# Mutating a minibinder against a Drosophila acylphosphatase-like protein

The target is an acylphosphatase-like domain-containing protein from Drosophila.

Target sequence: MSLRYELSEPIAVYRVSYKLFLPDVKALMPRAAQKANELNVRGYMTYTQCGYAVSGELEGTQEKLEQMMSWLQQETPKGSELPQFGQYQLQLKPGYDDFFCC

Starting minibinder: GDEEIELLEELLERMEAIDIDDEDKFNRVGARFMQEVRRSKKLSKSTKKEIAKTMSDMMRAPPKKGKKANVRERLRYIKKIRKLL

Predicted starting complex, target first:
């Protein structure tokens, strides 16, 4: 019986899409990348064509995704439209290596 | 040819073909392209940085009037990226 076996096998990786509505999306991107990397959350953030929003995907364990989504909600200014988050989608393996902005 | 470069070219072709109105699909394929750029062992760090800047410029560009103008602008950025490969 091996504790390493239990740590390496049961961890589920999820992916969640999102859209955020911000007046200053440029200031958010480097902070989001730093936070995601601190949490080991993978994915991407990119501009939408409306200019008011960014969108992307988050990938990680459910616990880390909850922390990242909470952080993103806290970064949304008061009076802005609420963030939109999609459903958790279970992944067979990670699709992203890190979190990046484009 | 090199499998890495062939994949990068294929992803650029997919980006060119995505309906100009399907922003979500374009962003997903673009993110996949950038991940493969970042993974590449053949591209120099300088080249990767230049590709990332060009991608960022494309994604940040304000929309033009009309679909044809926006398709033309997309193709212009992708052409710049293709020359860096």
């Amino acid at each position: 019986m091996s504790l390493r076996y239990e740590l390496s096998e049961p961890i589920a990786v999820y992916r969640v899409s999102y859209k955020l509505f911000l007046p200053d999306v440029k200031a958010l991107m480097p902070r989001a990348a730093q936070k995601a990397n601190e949490l080991n959350v993978r994915g991407y953030m990119t501009y939408t064509q409306c200019g008011y929003a960014v969108s992307g995907e988050l990938e990680g364990t459910q616990e880390k995704l909850e922390q990242m989504m909470s952080w993103l909600q806290q970064e949304t200014p008061k009076g802005s439209e609420l963030p939109q988050f999609g459903q958790y989608q279970l992944q067979l393996k990670p699709g992203y290596d890190d979190f990046f902005c484009c | 040819g090199d499998e890495e470069i062939e994949l990068l070219e294929e992803l650029l072709e997919r980006m060119e073909a995505i309906d100009i109105d399907d922003e979500d699909k374009f962003n997903r394929v673009g993110a996949r392209f950038m991940q493969e750029v970042r993974r590449s062992k053949k591209l120099s760090k300088s080249t990767k940085k230049e590709i990332a800047k060009t991608m960022s410029d494309m994604m940040r560009a304000p929309p033009k009037k009309g679909k044809k103008a926006n398709v033309r602008e997309r193709l212009r950025y992708i052409k710049k990226i293709r020359k860096l490969l």

Every structure and change in binding described here is a computed prediction, not a measurement.

## Round 1: Pro62 to Val

What happens when the binder's loop residue Pro62 becomes Val? Predicted binding is about the same. Neither residue makes steady contact with the target, so the starting design remains the parent sequence, the one on which new mutations are made.

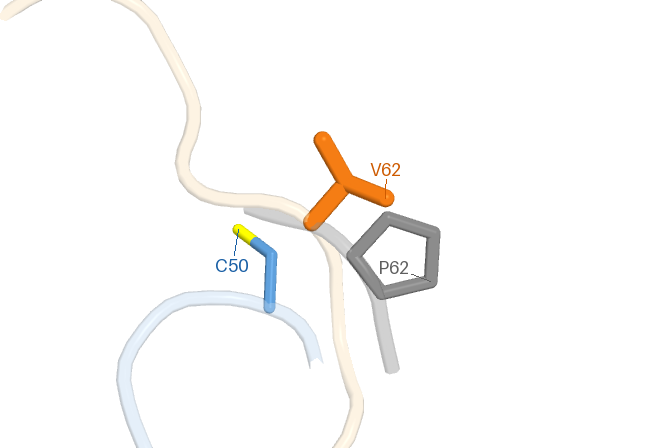
Pro62 to Val near the target's Cys50, with the old side chain gray, the new one orange and target residues blue. Here and below, any dashes link polar atoms that lie close in one sampled model; the text counts only contacts that most of the models share.

## Round 2: Met59 to Ile

Does Met59 to Ile, in helix 3, make a difference? Predicted binding hardly moves. Met grazes the target's Thr46, Tyr47 and Cys102, while Ile rests against Tyr47. One modest hydrophobic contact seems as good as another, and the parent sequence stays.

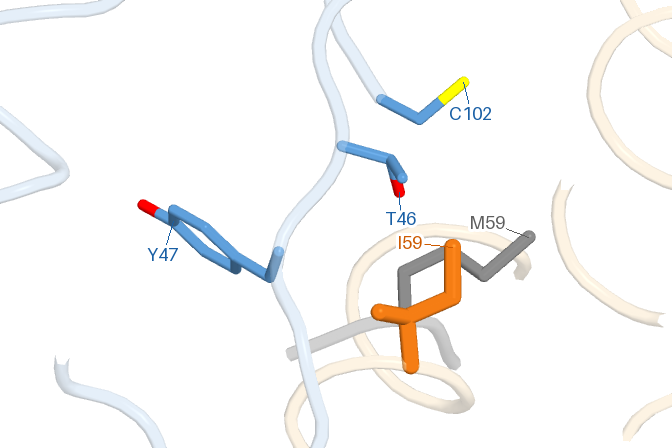
Met59 to Ile beside the target's Thr46, Tyr47 and Cys102.

## Round 3: Ile20 to Leu, Glu23 to Arg, Arg38 to Gln

What follows from Ile20 to Leu in a loop, with Glu23 to Arg and Arg38 to Gln in helix 2? The variant is predicted to bind far more weakly, cannot be placed reliably, and is dropped.

In the parent sequence, Ile20 has no steady contact, Glu23 hydrogen-bonds to the backbone of the target's Gln49, and Arg38 forms a salt bridge with its Asp98 while lying against Phe100. Reversing one charge and removing another are plausible causes, but their effects cannot be separated.

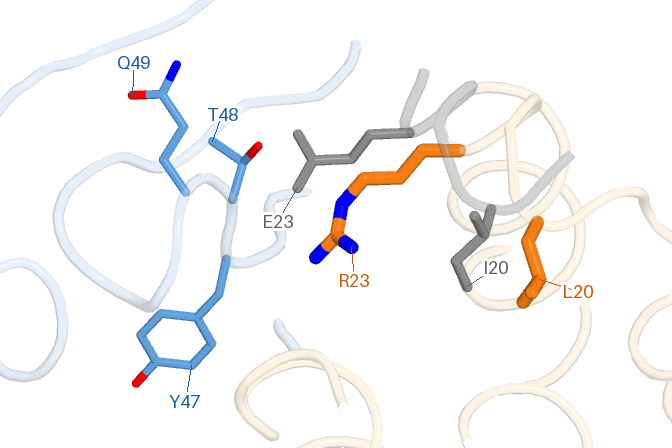
Glu23 to Arg and Ile20 to Leu, with the target's Tyr47, Thr48 and Gln49.

## Round 4: Arg28 to Tyr, Ala31 to Gly, Met59 to Tyr

How do Arg28 to Tyr and Ala31 to Gly in helix 2 combine with Met59 to Tyr? This design is predicted to bind far more tightly and becomes the parent sequence.

Arg28 lay against the target's Glu57, and Tyr28 covers both Glu57 and Arg15. Ala31 pressed on the target's Tyr44, whereas Gly31 only brushes Tyr44, Tyr96 and Phe100. Tyr59 settles onto the target's Thr46, which Met only grazed.

The binder also shifts. Its Glu23 leaves the target's Gln49 for a salt bridge with Lys19, its Asp24 hydrogen-bonds to Ser17, and its Asn27 trades contact with Thr46 for a backbone hydrogen bond to Tyr44. The binder's Arg60 no longer sits near the target's like-charged Lys26. Perhaps glycine lets the helix approach while the tyrosines add broad contact surfaces, but this round cannot divide the credit.

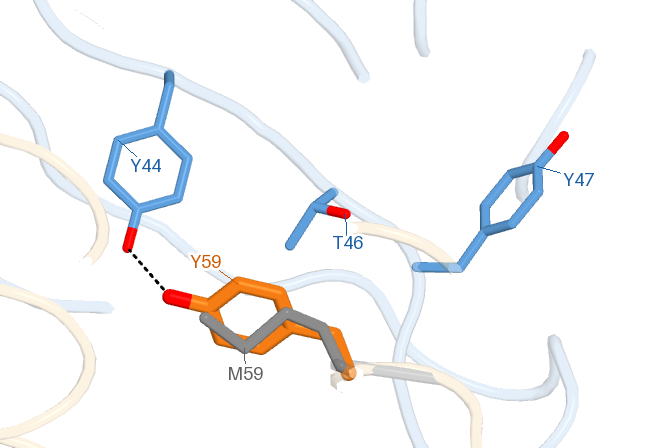
Met59 to Tyr near the target's Tyr44, Thr46 and Tyr47, with the old binder laid onto the new pose.

## Round 5: Arg60 to Lys

Can Arg60 to Lys, which keeps the charge in helix 3, matter? Yes: tighter binding is predicted, and Lys60 joins the parent sequence.

Both residues lean on the target's Tyr47 and share a backbone-to-backbone hydrogen bond with its Cys50, so local contacts do not explain the gain. Elsewhere, the binder's Asp24 now nestles against the target's Ser17 and Asn27 hydrogen-bonds to it, suggesting slightly altered seating.

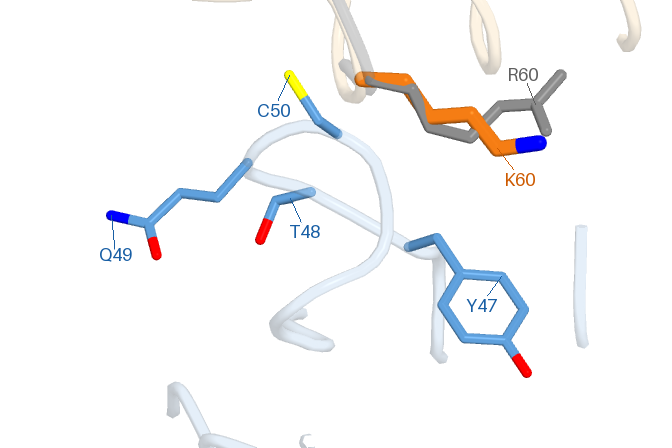
Arg60 to Lys beside the target's Tyr47, Thr48, Gln49 and Cys50.

## Round 6: Gly31 to Val, Tyr59 to Met, Pro62 to Val

What if Gly31 to Val accompanies Tyr59 to Met and Pro62 to Val? Much weaker binding is predicted, so none is kept.

Val31 presses on the target's Tyr44 and Phe100. Tyr59 had been hydrogen-bonding to Tyr44 and covering Thr46 and Thr48, while Met rests on Tyr47 instead. Pro62, which by now touches the target's Cys50, gives way to a valine without steady contact. The binder shifts, regaining its early contacts with Gln49 and Thr46 but losing its hold on Ser17.

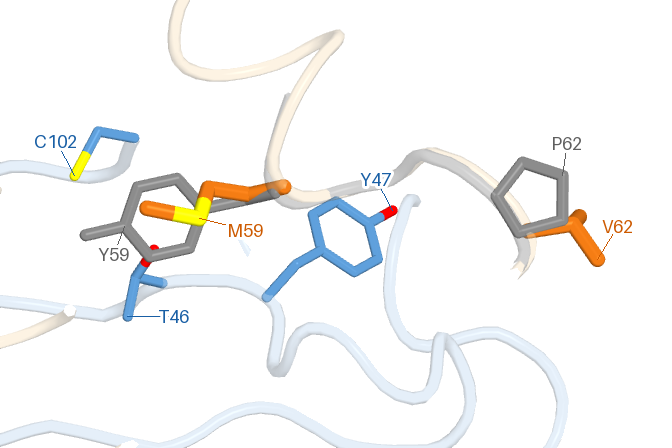
Tyr59 to Met and Pro62 to Val near the target's Thr46, Tyr47 and Cys102, with the old binder laid onto the new pose.

## Round 7: Gly31 to Val, Asn70 to His, Ile81 to Leu

And Gly31 to Val with Asn70 to His and Ile81 to Leu, both in helix 4? This variant is predicted to bind much more weakly, with no trustworthy placement, and is discarded. Neither Asn70 nor Ile81 steadily touches the target, so suspicion falls on position 31, which faces its aromatic rings.

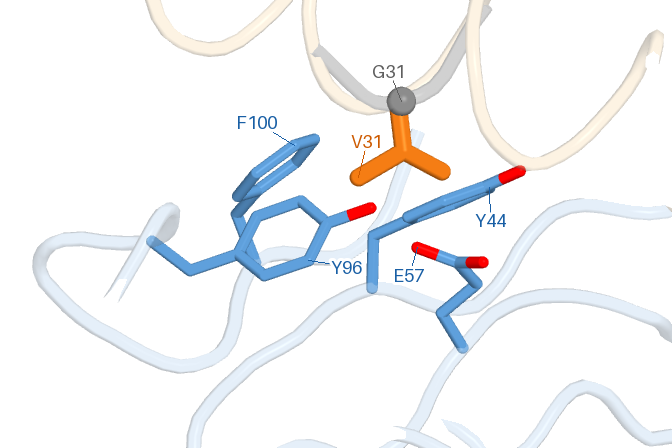
Gly31 to Val laid onto the earlier pose, with the target's Tyr44, Glu57, Tyr96 and Phe100.

## Round 8: Gly30 to Met, Gly31 to Val, Pro62 to Val

What comes of Gly30 to Met and Gly31 to Val in helix 2, plus Pro62 to Val? Predicted binding weakens sharply, and the parent sequence stands.

Gly30 had no steady contact, but Met30 reaches the target's Tyr44 and Thr46. Val31 meets Tyr44, Tyr96 and Phe100, and Val62 loses Cys50. The binder shifts toward the target's Thr48 and Gln49, giving up the Lys19 salt bridge and Asp24's hold on Ser17. New hydrophobic contacts may be a poor bargain if they displace the helix.

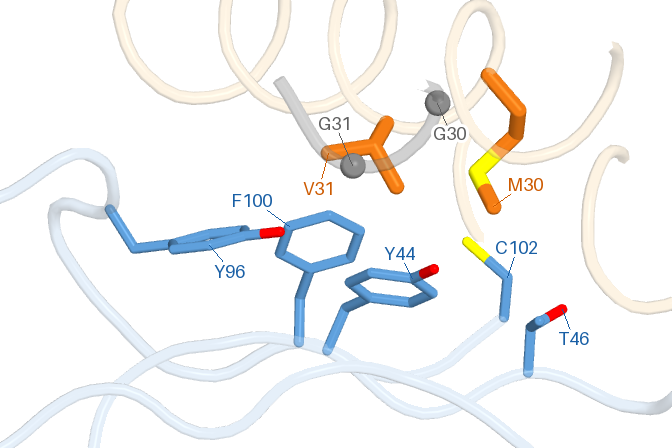
Gly30 to Met and Gly31 to Val among the target's Tyr44, Thr46, Tyr96, Phe100 and Cys102.

## Round 9: Gly31 to Val

What does Gly31 to Val do alone? It is predicted to bind far more weakly, with an uncertain position on the target, so glycine stays. Gly31 just skims the target's Tyr44, Tyr96 and Phe100, and a branched side chain probably cannot fit without pushing the helix away. This mutation could account for the losses in rounds 6 to 8.

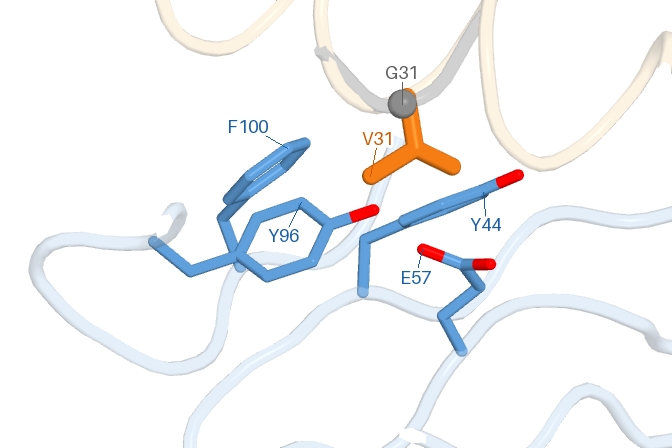
Gly31 to Val laid onto the earlier pose, facing the target's Tyr44, Tyr96 and Phe100.

## Round 10: Arg38 to Glu

How does Arg38 to Glu fare? Predicted binding is far weaker, no dependable complex emerges, and arginine is retained. Arg38 pairs with the target's Asp98 and lies against Phe100. Glutamate would face that aspartate with a like charge, presumably turning attraction into repulsion.

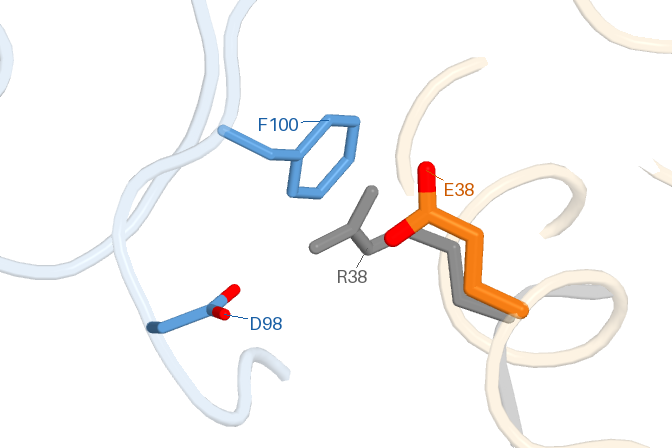
Arg38 to Glu laid onto the earlier pose, with the target's Asp98 and Phe100.

## Round 11: Gly30 to Met, Tyr59 to Met, Pro62 to Val

What about Gly30 to Met, Tyr59 to Met and Pro62 to Val? The trio is predicted to bind much more weakly and is set aside.

Met30 reaches the target's Tyr44, Thr46 and Cys102, but Met59 exchanges tyrosine's contacts for Tyr47, and Val62 loses Cys50. The binder's Asn27 and Arg32 gain hydrogen bonds to the target's Ser55 and Gly95 backbone, respectively, while those to Ser17 disappear. A large loss evidently can occur with Gly31 intact.

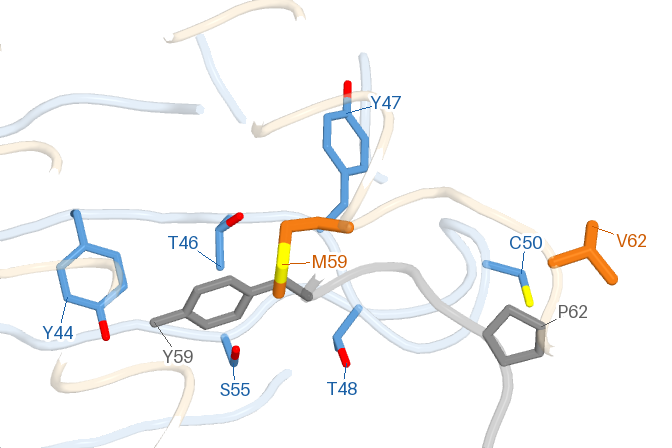
Tyr59 to Met and Pro62 to Val, with the target's Tyr44, Thr46, Tyr47, Thr48 and Cys50.

## Round 12: Tyr59 to Ile

Where does Tyr59 to Ile lead? To far weaker predicted binding and no reliable placement, so it is not kept. Isoleucine cannot hydrogen-bond to the target's Tyr44 and probably covers less of Thr46 and Thr48. It matched methionine in round 2, but there it had no tyrosine to replace.

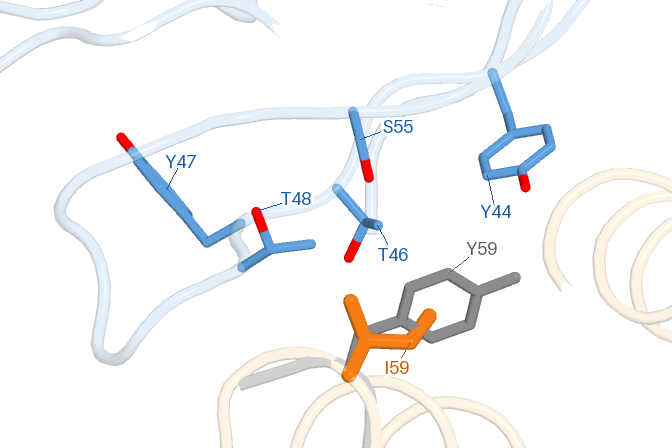
Tyr59 to Ile laid onto the earlier pose, near the target's Tyr44, Thr46 and Thr48.

## Round 13: Tyr59 to Met

How does Tyr59 to Met behave by itself? The design is predicted to bind far more weakly, and Tyr59 stays.

Met still lies on the target's Thr46 and Thr48, but the hydrogen bond to Tyr44 is gone. The binder's Met34 also loses Tyr44, and its Asp24 and Asn27 loosen their hold on Ser17. Hydrophobic contact alone seems insufficient: tyrosine's rigid ring and hydroxyl may steady the wider interface.

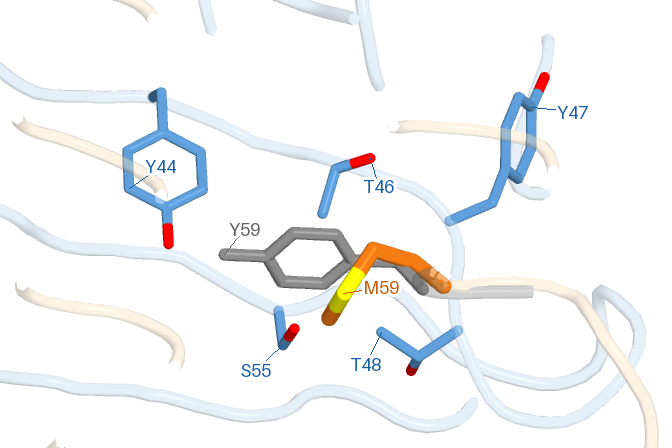
Tyr59 to Met beside the target's Tyr44, Thr46 and Thr48.

## Round 14: Arg38 to Leu

What is the effect of Arg38 to Leu? Binding is expected to be much weaker, the binder's placement is doubtful, and the mutation is dropped. Leucine might suit the target's Phe100 but cannot pair with Asp98. Since it brings no repelling charge, the loss suggests that arginine's positive charge and reach matter in themselves.

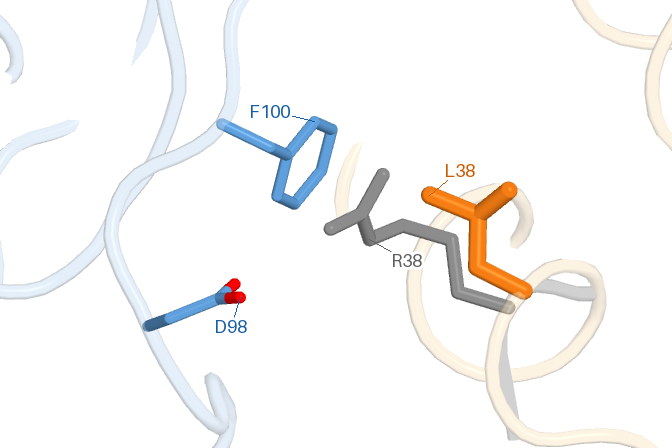
Arg38 to Leu laid onto the earlier pose, with the target's Asp98 and Phe100.

## Round 15: Asn70 to His

Does Asn70 to His matter alone? Predicted binding is essentially unchanged, as is the parent sequence. Neither side chain steadily contacts the target, which fits this mutation having been a bystander in round 7.

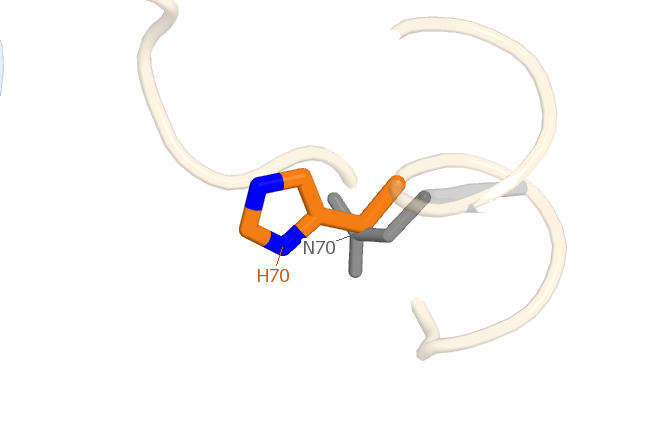
Asn70 to His, with no target residue close enough to draw.

## Round 16: Asn27 to Ser, Tyr28 to Phe, Gln35 to Thr

How does helix 2 respond to Asn27 to Ser, Tyr28 to Phe and Gln35 to Thr? Far weaker binding is predicted, without a credible pose, and all are discarded.

Asn27 hydrogen-bonds to the target's Ser17 and Tyr44, and Tyr28 covers its Arg15 and Glu57. Gln35 lies along the target's Tyr96 and Asp97, hydrogen-bonding to Asp97's backbone and side chain. Serine and threonine may fall short, and phenylalanine lacks a hydroxyl, but no single cause is isolated.

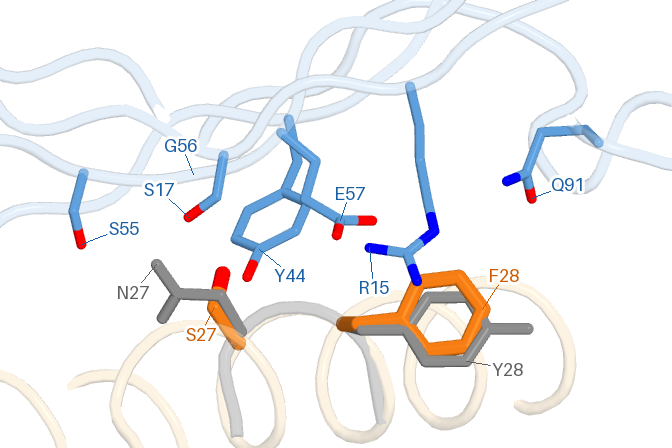
Asn27 to Ser and Tyr28 to Phe laid onto the earlier pose, with the target's Arg15, Ser17, Tyr44 and Glu57.

## Round 17: Gly1 to Ser

What does Gly1 to Ser do at the binder's N-terminus? It leaves predicted binding much as it was. Neither residue engages the target, and the parent sequence keeps glycine.

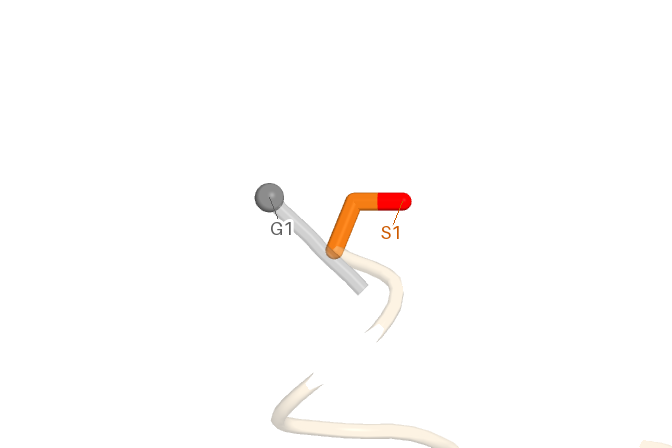
Gly1 to Ser, with no target residue near enough to show.

## Round 18: Arg32 to Asn, Gln35 to Ile, Pro62 to Leu

What results from Arg32 to Asn and Gln35 to Ile in helix 2, with Pro62 to Leu? The variant is predicted to bind far more weakly, cannot be positioned with confidence, and is dropped.

Although close to the target's like-charged Arg15, Arg32 forms a salt bridge with its Glu59, hydrogen-bonds to Gln91 and touches Gly95. Asparagine is shorter and neutral, isoleucine cannot make Gln35's side-chain hydrogen bonds, and leucine may disturb the loop beside the target's Cys50. Any of these could contribute.

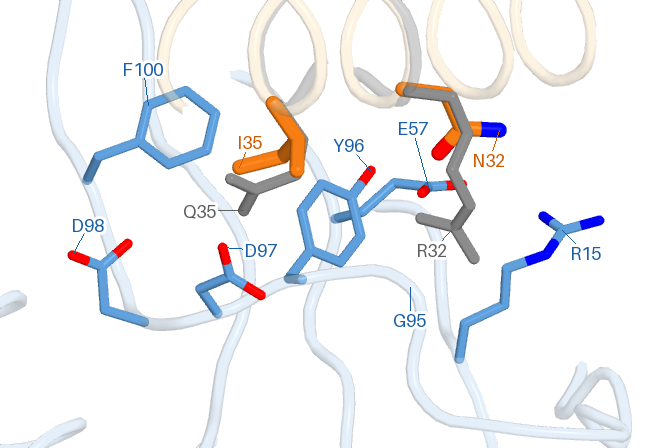
Arg32 to Asn and Gln35 to Ile laid onto the earlier pose, with the target's Arg15, Gly95, Tyr96 and Asp97.

## Round 19: Glu23 to Gln

What happens with Glu23 to Gln? Predicted binding becomes much weaker, so glutamate stays. Glu23 forms a salt bridge with the target's Lys19, whereas the similarly sized but neutral glutamine finds no steady partner. The charge appears to be what counts.

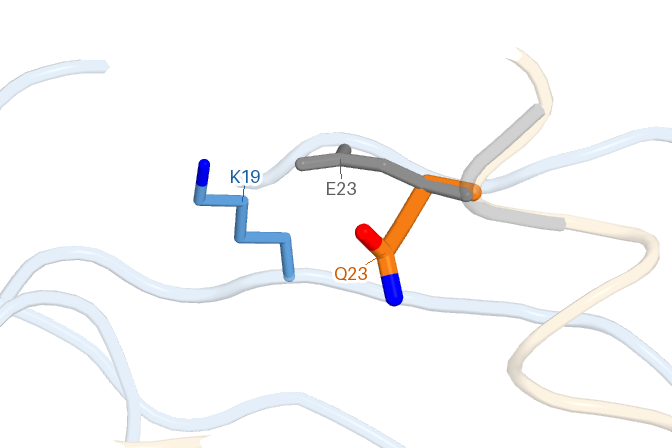
Glu23 to Gln beside the target's Lys19.

## The resulting design and the target's preferences

The best design comes from round 5 and carries Arg28 to Tyr, Ala31 to Gly, Met59 to Tyr and Arg60 to Lys. It is predicted to bind far more tightly than the starting design, with a confidently modelled interface.

Final sequence: GDEEIELLEELLERMEAIDIDDEDKFNYVGGRFMQEVRRSKKLSKSTKKEIAKTMSDMYKAPPKKGKKANVRERLRYIKKIRKLL

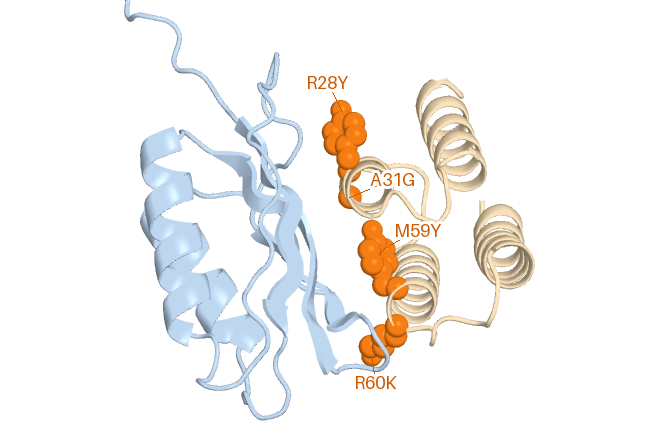
The final complex, with the target pale blue, the binder pale orange and side chains that differ from the start as orange spheres.

The predictions favor a binder whose helix 2 lies close against the target's strands and its loop around Asp97, supported by helix 3. Single mutations argue for a negative Glu23 facing the target's Lys19, a positive Arg38 at Asp98 and Phe100, a tiny Gly31 against the aromatic patch, and Tyr59 to cover Thr46 and Thr48 while hydrogen-bonding to Tyr44. Lysine is favored over arginine at binder position 60, for unclear reasons.

Other modelled contacts lack individual tests. The binder's polar Asp24 and Asn27 hold the target's Ser17, its aromatic Tyr28 covers Arg15 and Glu57, and its hydrophobic Met34 meets Tyr44, Phe100 and Cys102. Its Arg32 pairs with the target's Glu59, its Gln35 and Arg39 engage Asp97, and its Pro62 touches Cys50.

The tested changes at binder positions 1 and 70 make little predicted difference. The predictions disfavor removing the charge at 23 or 38, crowding 31 with valine, replacing Tyr59 with an aliphatic side chain, and adding hydrophobic contact at the expense of the hydrogen bonds to the target's Ser17.